The target is an EscE/YscE/SsaE family type III secretion system needle protein co-chaperone from Vibrionaceae.

Target sequence: MTNLEKLLQSESGQEHKEAVLLKFKQAQSTVKRQLDLGCSPREYQSLLEQHKAYQAALAVIETIKYNK

Starting minibinder: NKEKELIKIFFKLFKNLLDIVKKEKKKKDTDDEEIKMIKDILKILAELAIFLIRRVPKDDDDDDEYDEIIEMAEEIAKL

Structure prediction before any mutation:
């Protein structure tokens, strides 16, 4: 069992889930801002991959069953 | 298949974020809160990757590659 699973299954699991979601949303917003400001083609591709990864992480976190 | 694609996407993000942390440590006058946020994301992402790998049906071709990812993720998650 991972440390994340232990935290999400604890009595405060919903609070931990929301804290994790907020952290990923903040990181995604930073990446989106960098994309909007413009960057080189290499930077653009890297930022798109990060944005896609953060979006995927958010979706996975929503699927984790942490409360009964 | 879709879960395998997610694992690959997470592993690429691992490498990108780890590289950022290494570069920011060299600068020394970097914003410590930004580095802390990146480290927190690395730890959570590492645990998400382990979670996904354990739930994906394993093929013979995938075992070695996933073992390396799991080992890296477990070390990062302990940070």
């Amino acid at each position: 069992m991972t440390n994340l699973e232990k935290l999400l299954q604890s009595e405060s699991g919903q609070e931990h889930k929301e804290a994790v979601l907020l952290k990923f949303k903040q990181a995604q917003s930073t990446v989106k801002r960098q994309l909007d400001l413009g960057c080189s083609p290499r930077e653009y591709q890297s930022l798109l991959e990060q944005h896609k990864a953060y979006q995927a992480a958010l979706a996975v976190i929503e699927t984790i069953k942490y409360n009964k | 298949n879709k879960e395998k694609e997610l694992i690959k996407i997470f592993f690429k993000l691992f490498k990108n974020l780890l590289d950022i942390v290494k570069k920011e440590k060299k600068k020394k006058d970097t914003d410590d809160e930004e580095i802390k946020m990146i480290k927190d994301i690395l730890k959570i992402l590492a645990e998400l990757a382990i979670f996904l790998i354990r739930r994906v049906p394993k093929d013979d071709d995938d075992d070695d590659e996933y073992d390396e990812i799991i080992e890296m993720a477990e070390e990062i998650a302990k940070l």

All structures and outcomes below come from comparing computational predictions, and none is measured.

## Design 1: Phe10Ile

If Phe10Ile were made in the starting binder, binding would probably be about the same. In binder helix 1, phenylalanine covers target Ala56, Ala57 and Val60, whereas isoleucine only grazes Val60. New contacts may compensate: binder Leu6 meets target Val60, and binder Lys12 pairs with target Glu49. The swap is not kept.

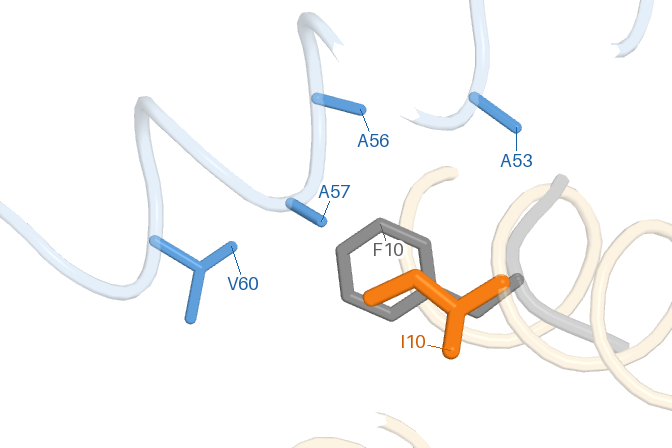
Phe10Ile near target Ala56, Ala57 and Val60, with the old side chain gray, the new one orange and target residues blue. Dashes in these pictures mark polar contacts in a single prediction; the text counts only contacts that most of the models share.

## Design 2: Ile44Lys

The Ile44Lys variant probably binds much less strongly. Ile44, in binder helix 2, rests against target Val20 and Phe24, while the variant cannot be placed reliably. Burying a charge in this nonpolar patch is the likely cost, and Ile44 stays.

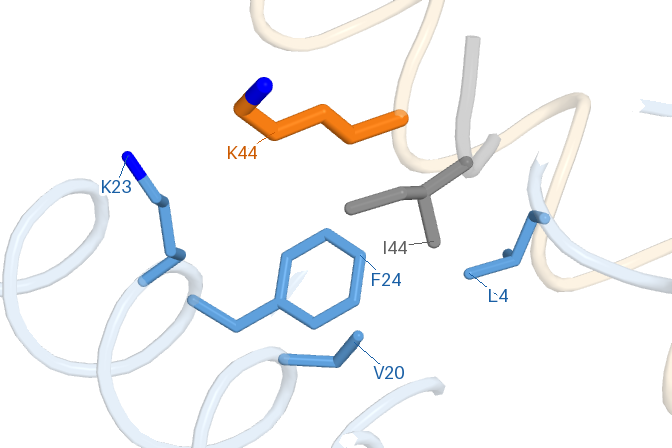
Ile44Lys beside target Val20, Lys23 and Phe24.

## Design 3: Ile50Met

For this binder, Ile50Met is predicted to help binding. The helix 2 swap loosens contact with target Thr2. Binder Lys12 gains a salt bridge to target Glu49, and binder Ile41 leaves target Tyr54. These changes do not clearly explain the gain, but this becomes the best design so far.

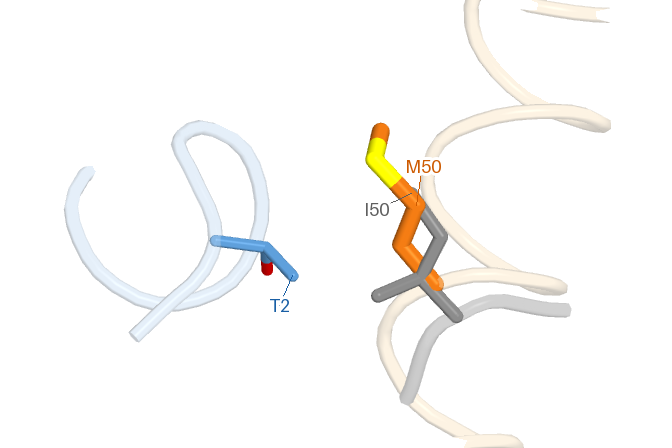
Ile50Met beside target Thr2.

## Design 4: Leu52Phe and Arg54Lys

The expectation is that Leu52Phe with Arg54Lys greatly weakens binding. In helix 2, Leu52 touches target Val60, while Arg54 meets target Met1 and forms a salt bridge with Glu5. The variant has no dependable placement. Crowding by the ring or lysine's shorter reach could be responsible, and neither swap is kept.

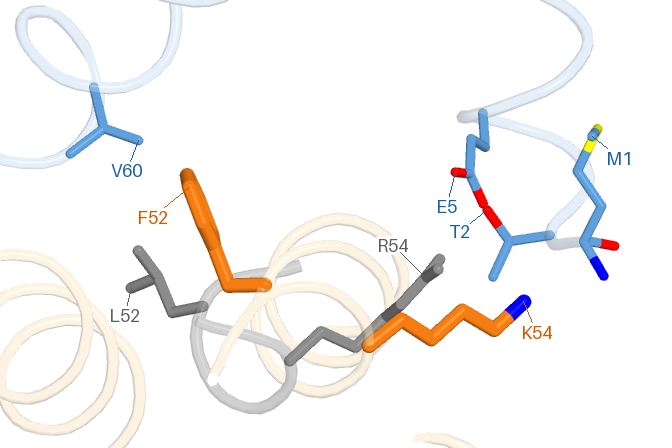
Leu52Phe and Arg54Lys near target Met1, Glu5 and Val60.

## Design 5: Leu48Val and Phe51Glu

Computationally, the binder carrying Leu48Val and Phe51Glu binds far less favorably than the best design so far. Leu48 contacts target Leu4, Ala57 and Ile61, and Phe51 contacts target Glu5, Val60 and Ile64. The variant's position is uncertain. Valine may leave a cavity, and glutamate may repel target Glu5. Both swaps are dropped.

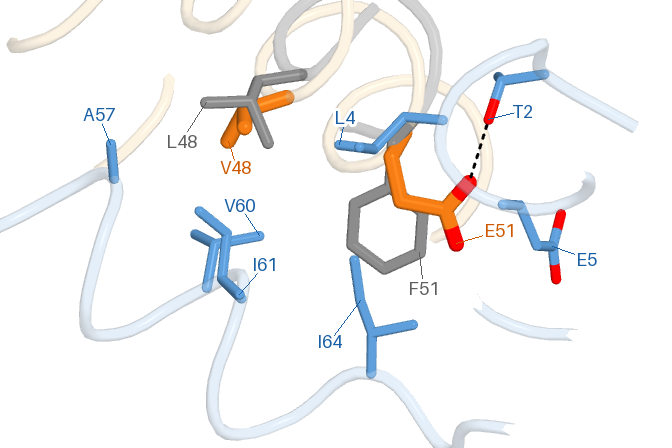
Leu48Val and Phe51Glu among target Leu4, Glu5, Val60 and Ile61.

## Design 6: Glu47Gln and Phe51Ala

If Glu47Gln and Phe51Ala were made, binding would probably be severely compromised. Gln47 still touches target Leu4 but lacks glutamate's hydrogen bonds to the backbone of target Asn3 and Leu4. Ala51 retains target Glu5 but loses Val60 and Ile64, and the binder shifts. Either loss could matter, and the pair is discarded.

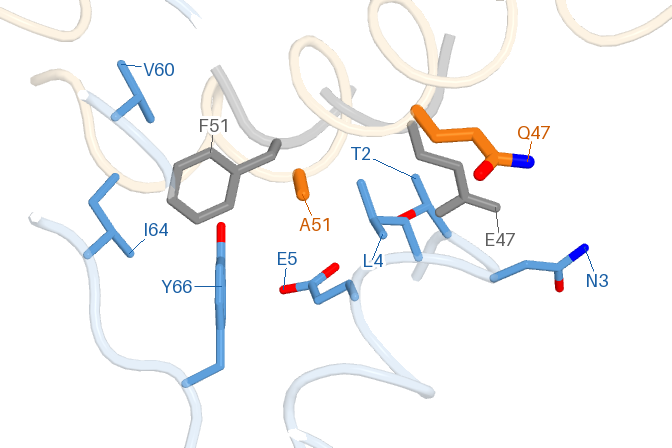
Glu47Gln and Phe51Ala near target Asn3, Leu4, Glu5 and Ile64.

## Design 7: Glu47Asp and Asp59Ala

The variant with Glu47Asp and Asp59Ala probably binds much more strongly. Asp47 keeps the hydrogen bond to the target Leu4 backbone and trades contact with Asn3 for Thr2, while binder Met37 gains target Lys23. Binder position 59, in a loop, has no stable contact before or after. A short carboxylate may suit the exposed backbone amides at the start of a target helix, although neither swap is tested alone. Both join Ile50Met in the best design so far.

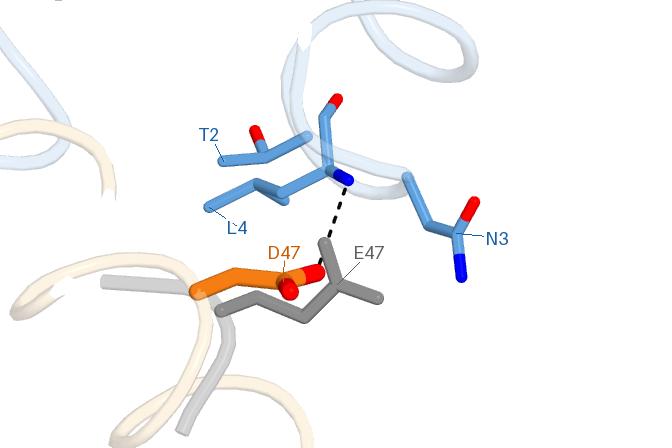
Glu47Asp beside target Thr2, Asn3 and Leu4.

## Design 8: Asn16Ile

For this binder, Asn16Ile hinders predicted binding. In helix 1, asparagine skims target Ser46 and Gln50. Isoleucine sits more firmly against Gln50, but binder Lys12 loses its salt bridge to target Glu49. This polar edge may disfavor a hydrophobic side chain, and Asn16 stays.

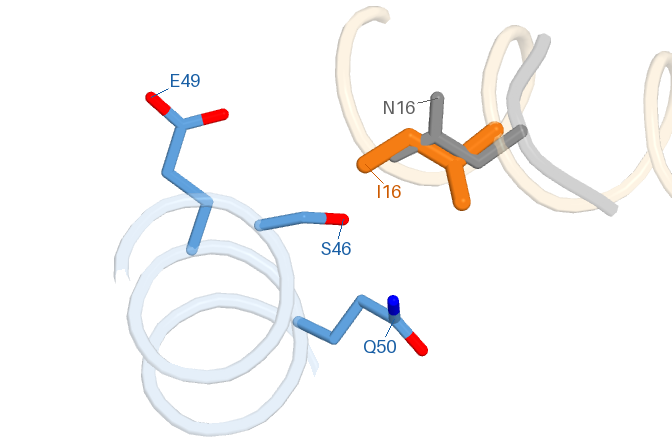
Asn16Ile near target Ser46, Glu49 and Gln50.

## Design 9: Ile44Phe

Ile44Phe is expected to weaken binding sharply. The ring keeps target Val20 and Phe24 and adds Lys23, against which binder Met37 and Asp40 no longer pack. The site seems to limit size as well as charge, and the swap is rejected.

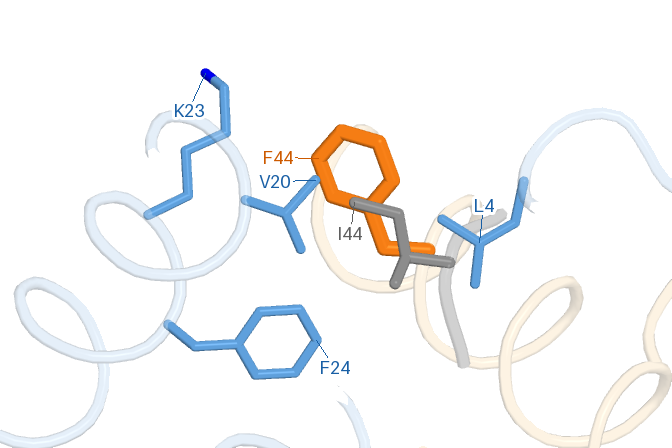
Ile44Phe beside target Val20, Lys23 and Phe24.

## Design 10: Ile9Val and Ile41Glu

Computationally, the binder carrying Ile9Val and Ile41Glu binds far less favorably than the best design so far. Val9 preserves the contact with target Ala53. Glu41 remains against target Lys23 and Phe24 and adds a hydrogen bond to Tyr54, but binder Lys12 loses target Glu49 and binder Met37 loses target Lys23. The new bond may not repay partial burial of a charge, though valine could also contribute. Neither swap is kept.

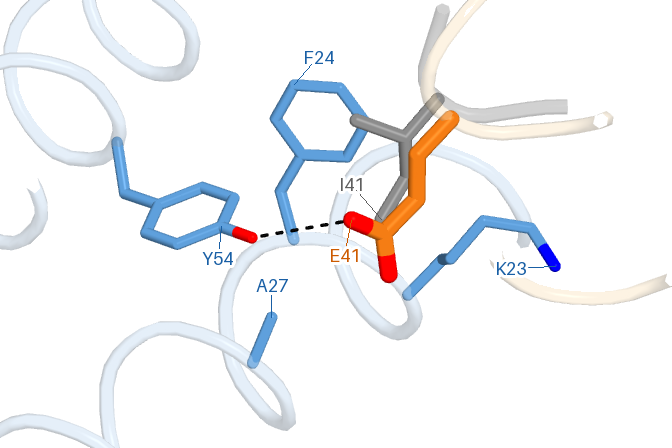
Ile41Glu among target Lys23, Phe24, Ala27 and Tyr54.

## Design 11: Leu6Tyr

If Leu6Tyr were made, binding would probably be greatly reduced. In helix 1, leucine only brushes target Ala56 and Val60, whereas tyrosine lies against both. Binder Ile9 and Phe10 also gain contacts, while binder Met37 loses target Lys23. The contacts do not readily explain so large a decline, and Leu6 stays.

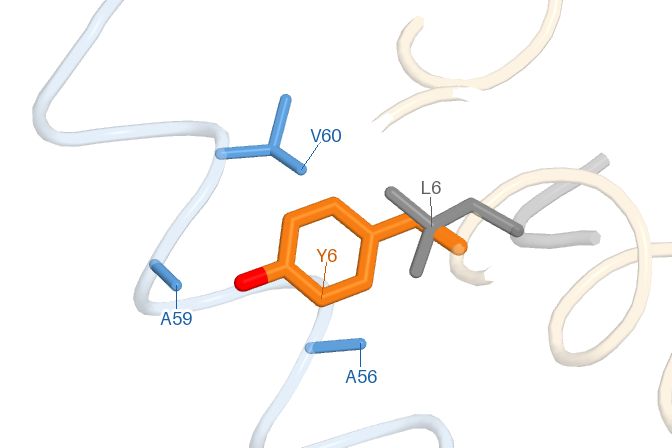
Leu6Tyr near target Ala56, Ala59 and Val60.

## Design 12: Phe51Ile and Asp60Gly

The variant with Phe51Ile and Asp60Gly probably binds much less strongly. Ile51 retains target Glu5 and Ile64 but misses Val60. New contacts from binder Leu48 to target Phe24 and binder Arg55 to target Thr63 apparently do not compensate. Binder position 60 makes no lasting contact in either form, but glycine could loosen its loop, so the cause is unresolved. Both swaps are dropped.

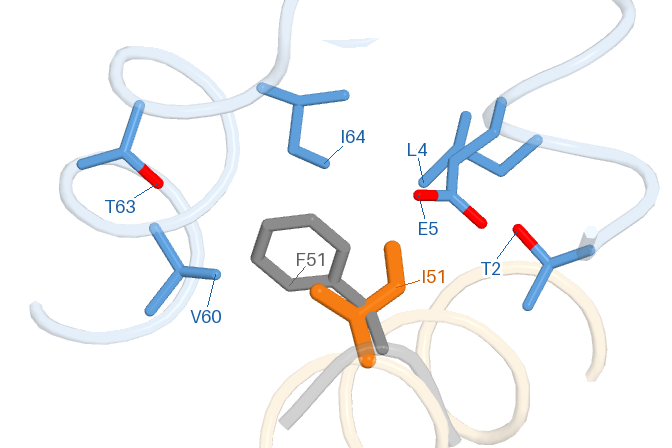
Phe51Ile near target Glu5, Val60, Thr63 and Ile64.

## Design 13: Leu13Ala

For this binder, Leu13Ala strongly hinders modelled binding. From helix 1, leucine spans target Gln50, Ala53 and Tyr54, while alanine scarcely reaches Glu49 and Ala53. Binder Leu17 picks up target Gln50, but the Lys12 salt bridge disappears. Truncation probably leaves a gap, and Leu13 is retained.

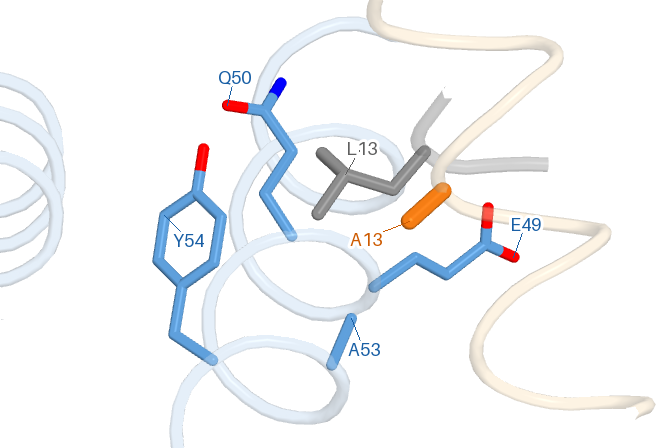
Leu13Ala among target Glu49, Gln50, Ala53 and Tyr54.

## Design 14: Asp47Ala

The expectation is that Asp47Ala greatly weakens binding. Alanine still touches target Leu4 but loses the backbone hydrogen bond and the contact with target Thr2, which binder Met50 takes up. Binder Met37 and Asp40 also stop packing against target Lys23. This single swap suggests that the carboxylate acts as an anchor, and Asp47 stays.

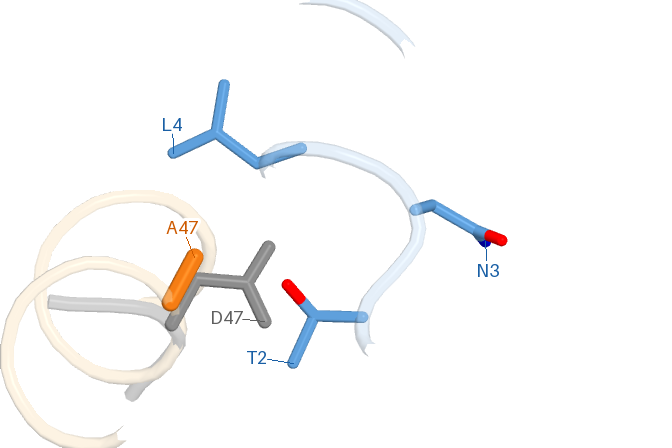
Asp47Ala beside target Thr2, Asn3 and Leu4.

## Design 15: Asn16Leu

Computationally, the binder carrying Asn16Leu binds less favorably than the best design so far. Like isoleucine, leucine turns a glancing contact with target Gln50 into a closer one, but here the Lys12 salt bridge survives. Lost polarity is therefore the more plausible shared cause. The swap is not kept.

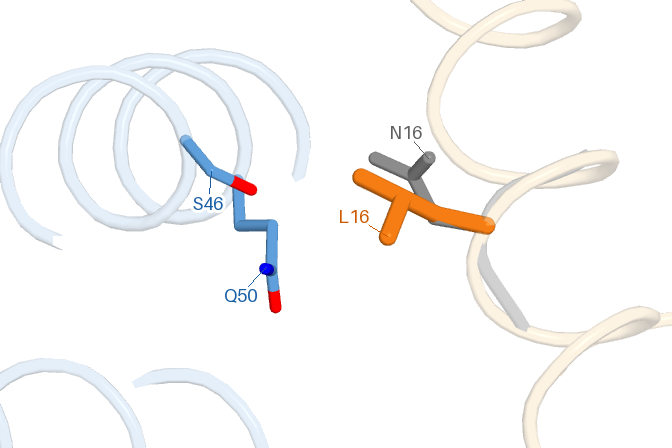
Asn16Leu near target Ser46 and Gln50.

## Design 16: Ile9Ala and Lys23Ala

If Ile9Ala and Lys23Ala were made in the binder, binding would probably be severely compromised. Ala9 loses isoleucine's contact with target Ala53, and binder Met37 and Asp40 no longer pack against target Lys23. The binder's own position 23 has no consistent contact either way. Truncating Ile9 is the likelier cause, but it is not isolated. The pair is discarded.

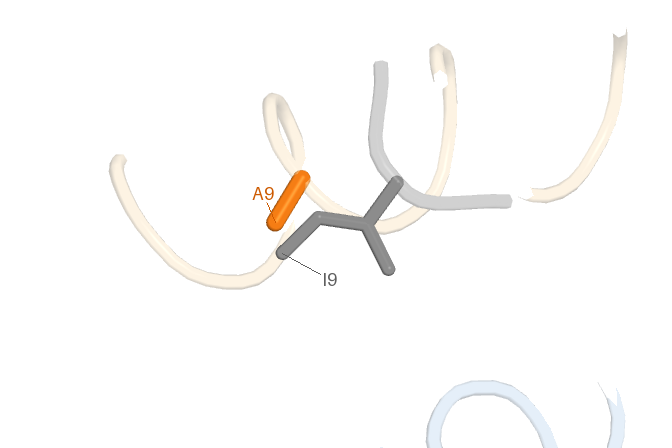
Ile9Ala, with the old binder overlaid on the new pose and no target residue near enough to draw.

## Design 17: Leu6Tyr and Phe51Ile

The variant with Leu6Tyr and Phe51Ile probably binds much less strongly. Tyr6 again presses on target Ala56 and Val60, but binder positions 10 and 51 both lose Val60. The Lys12 salt bridge and the contact from binder Met37 to target Lys23 also disappear. Tyrosine seems unable to stand in for the phenylalanine contacts, and neither swap is kept.

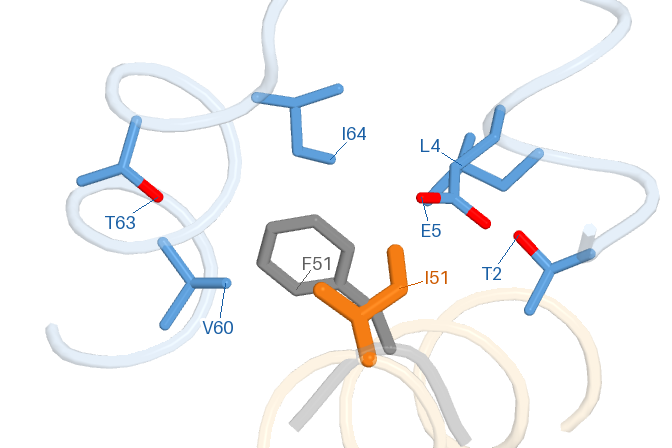
Phe51Ile beside target Glu5, Val60 and Ile64.

## Final design

Design 7 is the best overall. It carries Glu47Asp, Ile50Met and Asp59Ala, has a confidently modelled interface, and is predicted to bind far better than the starting binder.

Final sequence: NKEKELIKIFFKLFKNLLDIVKKEKKKKDTDDEEIKMIKDILKILADLAMFLIRRVPKADDDDDEYDEIIEMAEEIAKL

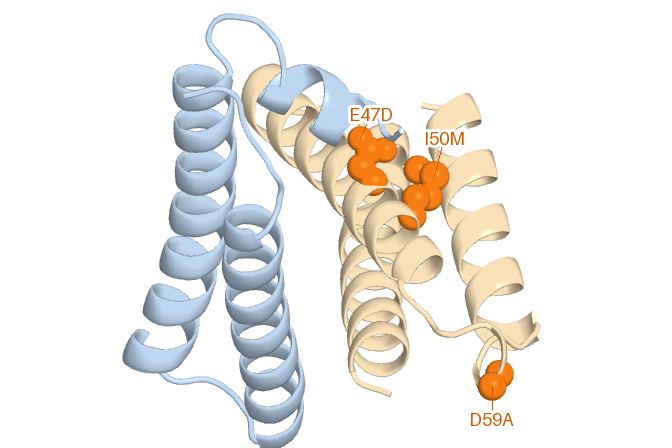
The final complex, with the target pale blue, the binder pale orange and side chains that differ from the start as orange spheres.

The predictions favor a closely fitted hydrophobic face spread over two binder helices. On helix 1, Ile9 and Leu13 cover the region around target Ala53, while position 10 tolerates isoleucine in the starting binder. On helix 2, Ile41 and Ile44 meet target Phe24, Leu48 sits among target Leu4, Ala57 and Ile61, and Phe51 and Leu52 cover target Val60. Methionine is preferred to isoleucine at position 50. Single swaps support the roles of Leu13 and Ile44, whereas the evidence for positions 9, 41, 48, 51 and 52 comes from pairs.

Around this face, the predictions favor polar residues: Asp47 bonded to the target Leu4 backbone, Asn16 at the edge, and salt bridges from binder Lys12, Asp40 and Arg54 to target Glu49, Lys23 and Glu5, respectively. They disfavor charges or shortened side chains at the main hydrophobic contacts, aromatic bulk at binder positions 6 and 44, and branched hydrophobic residues at position 16, even where these add contacts.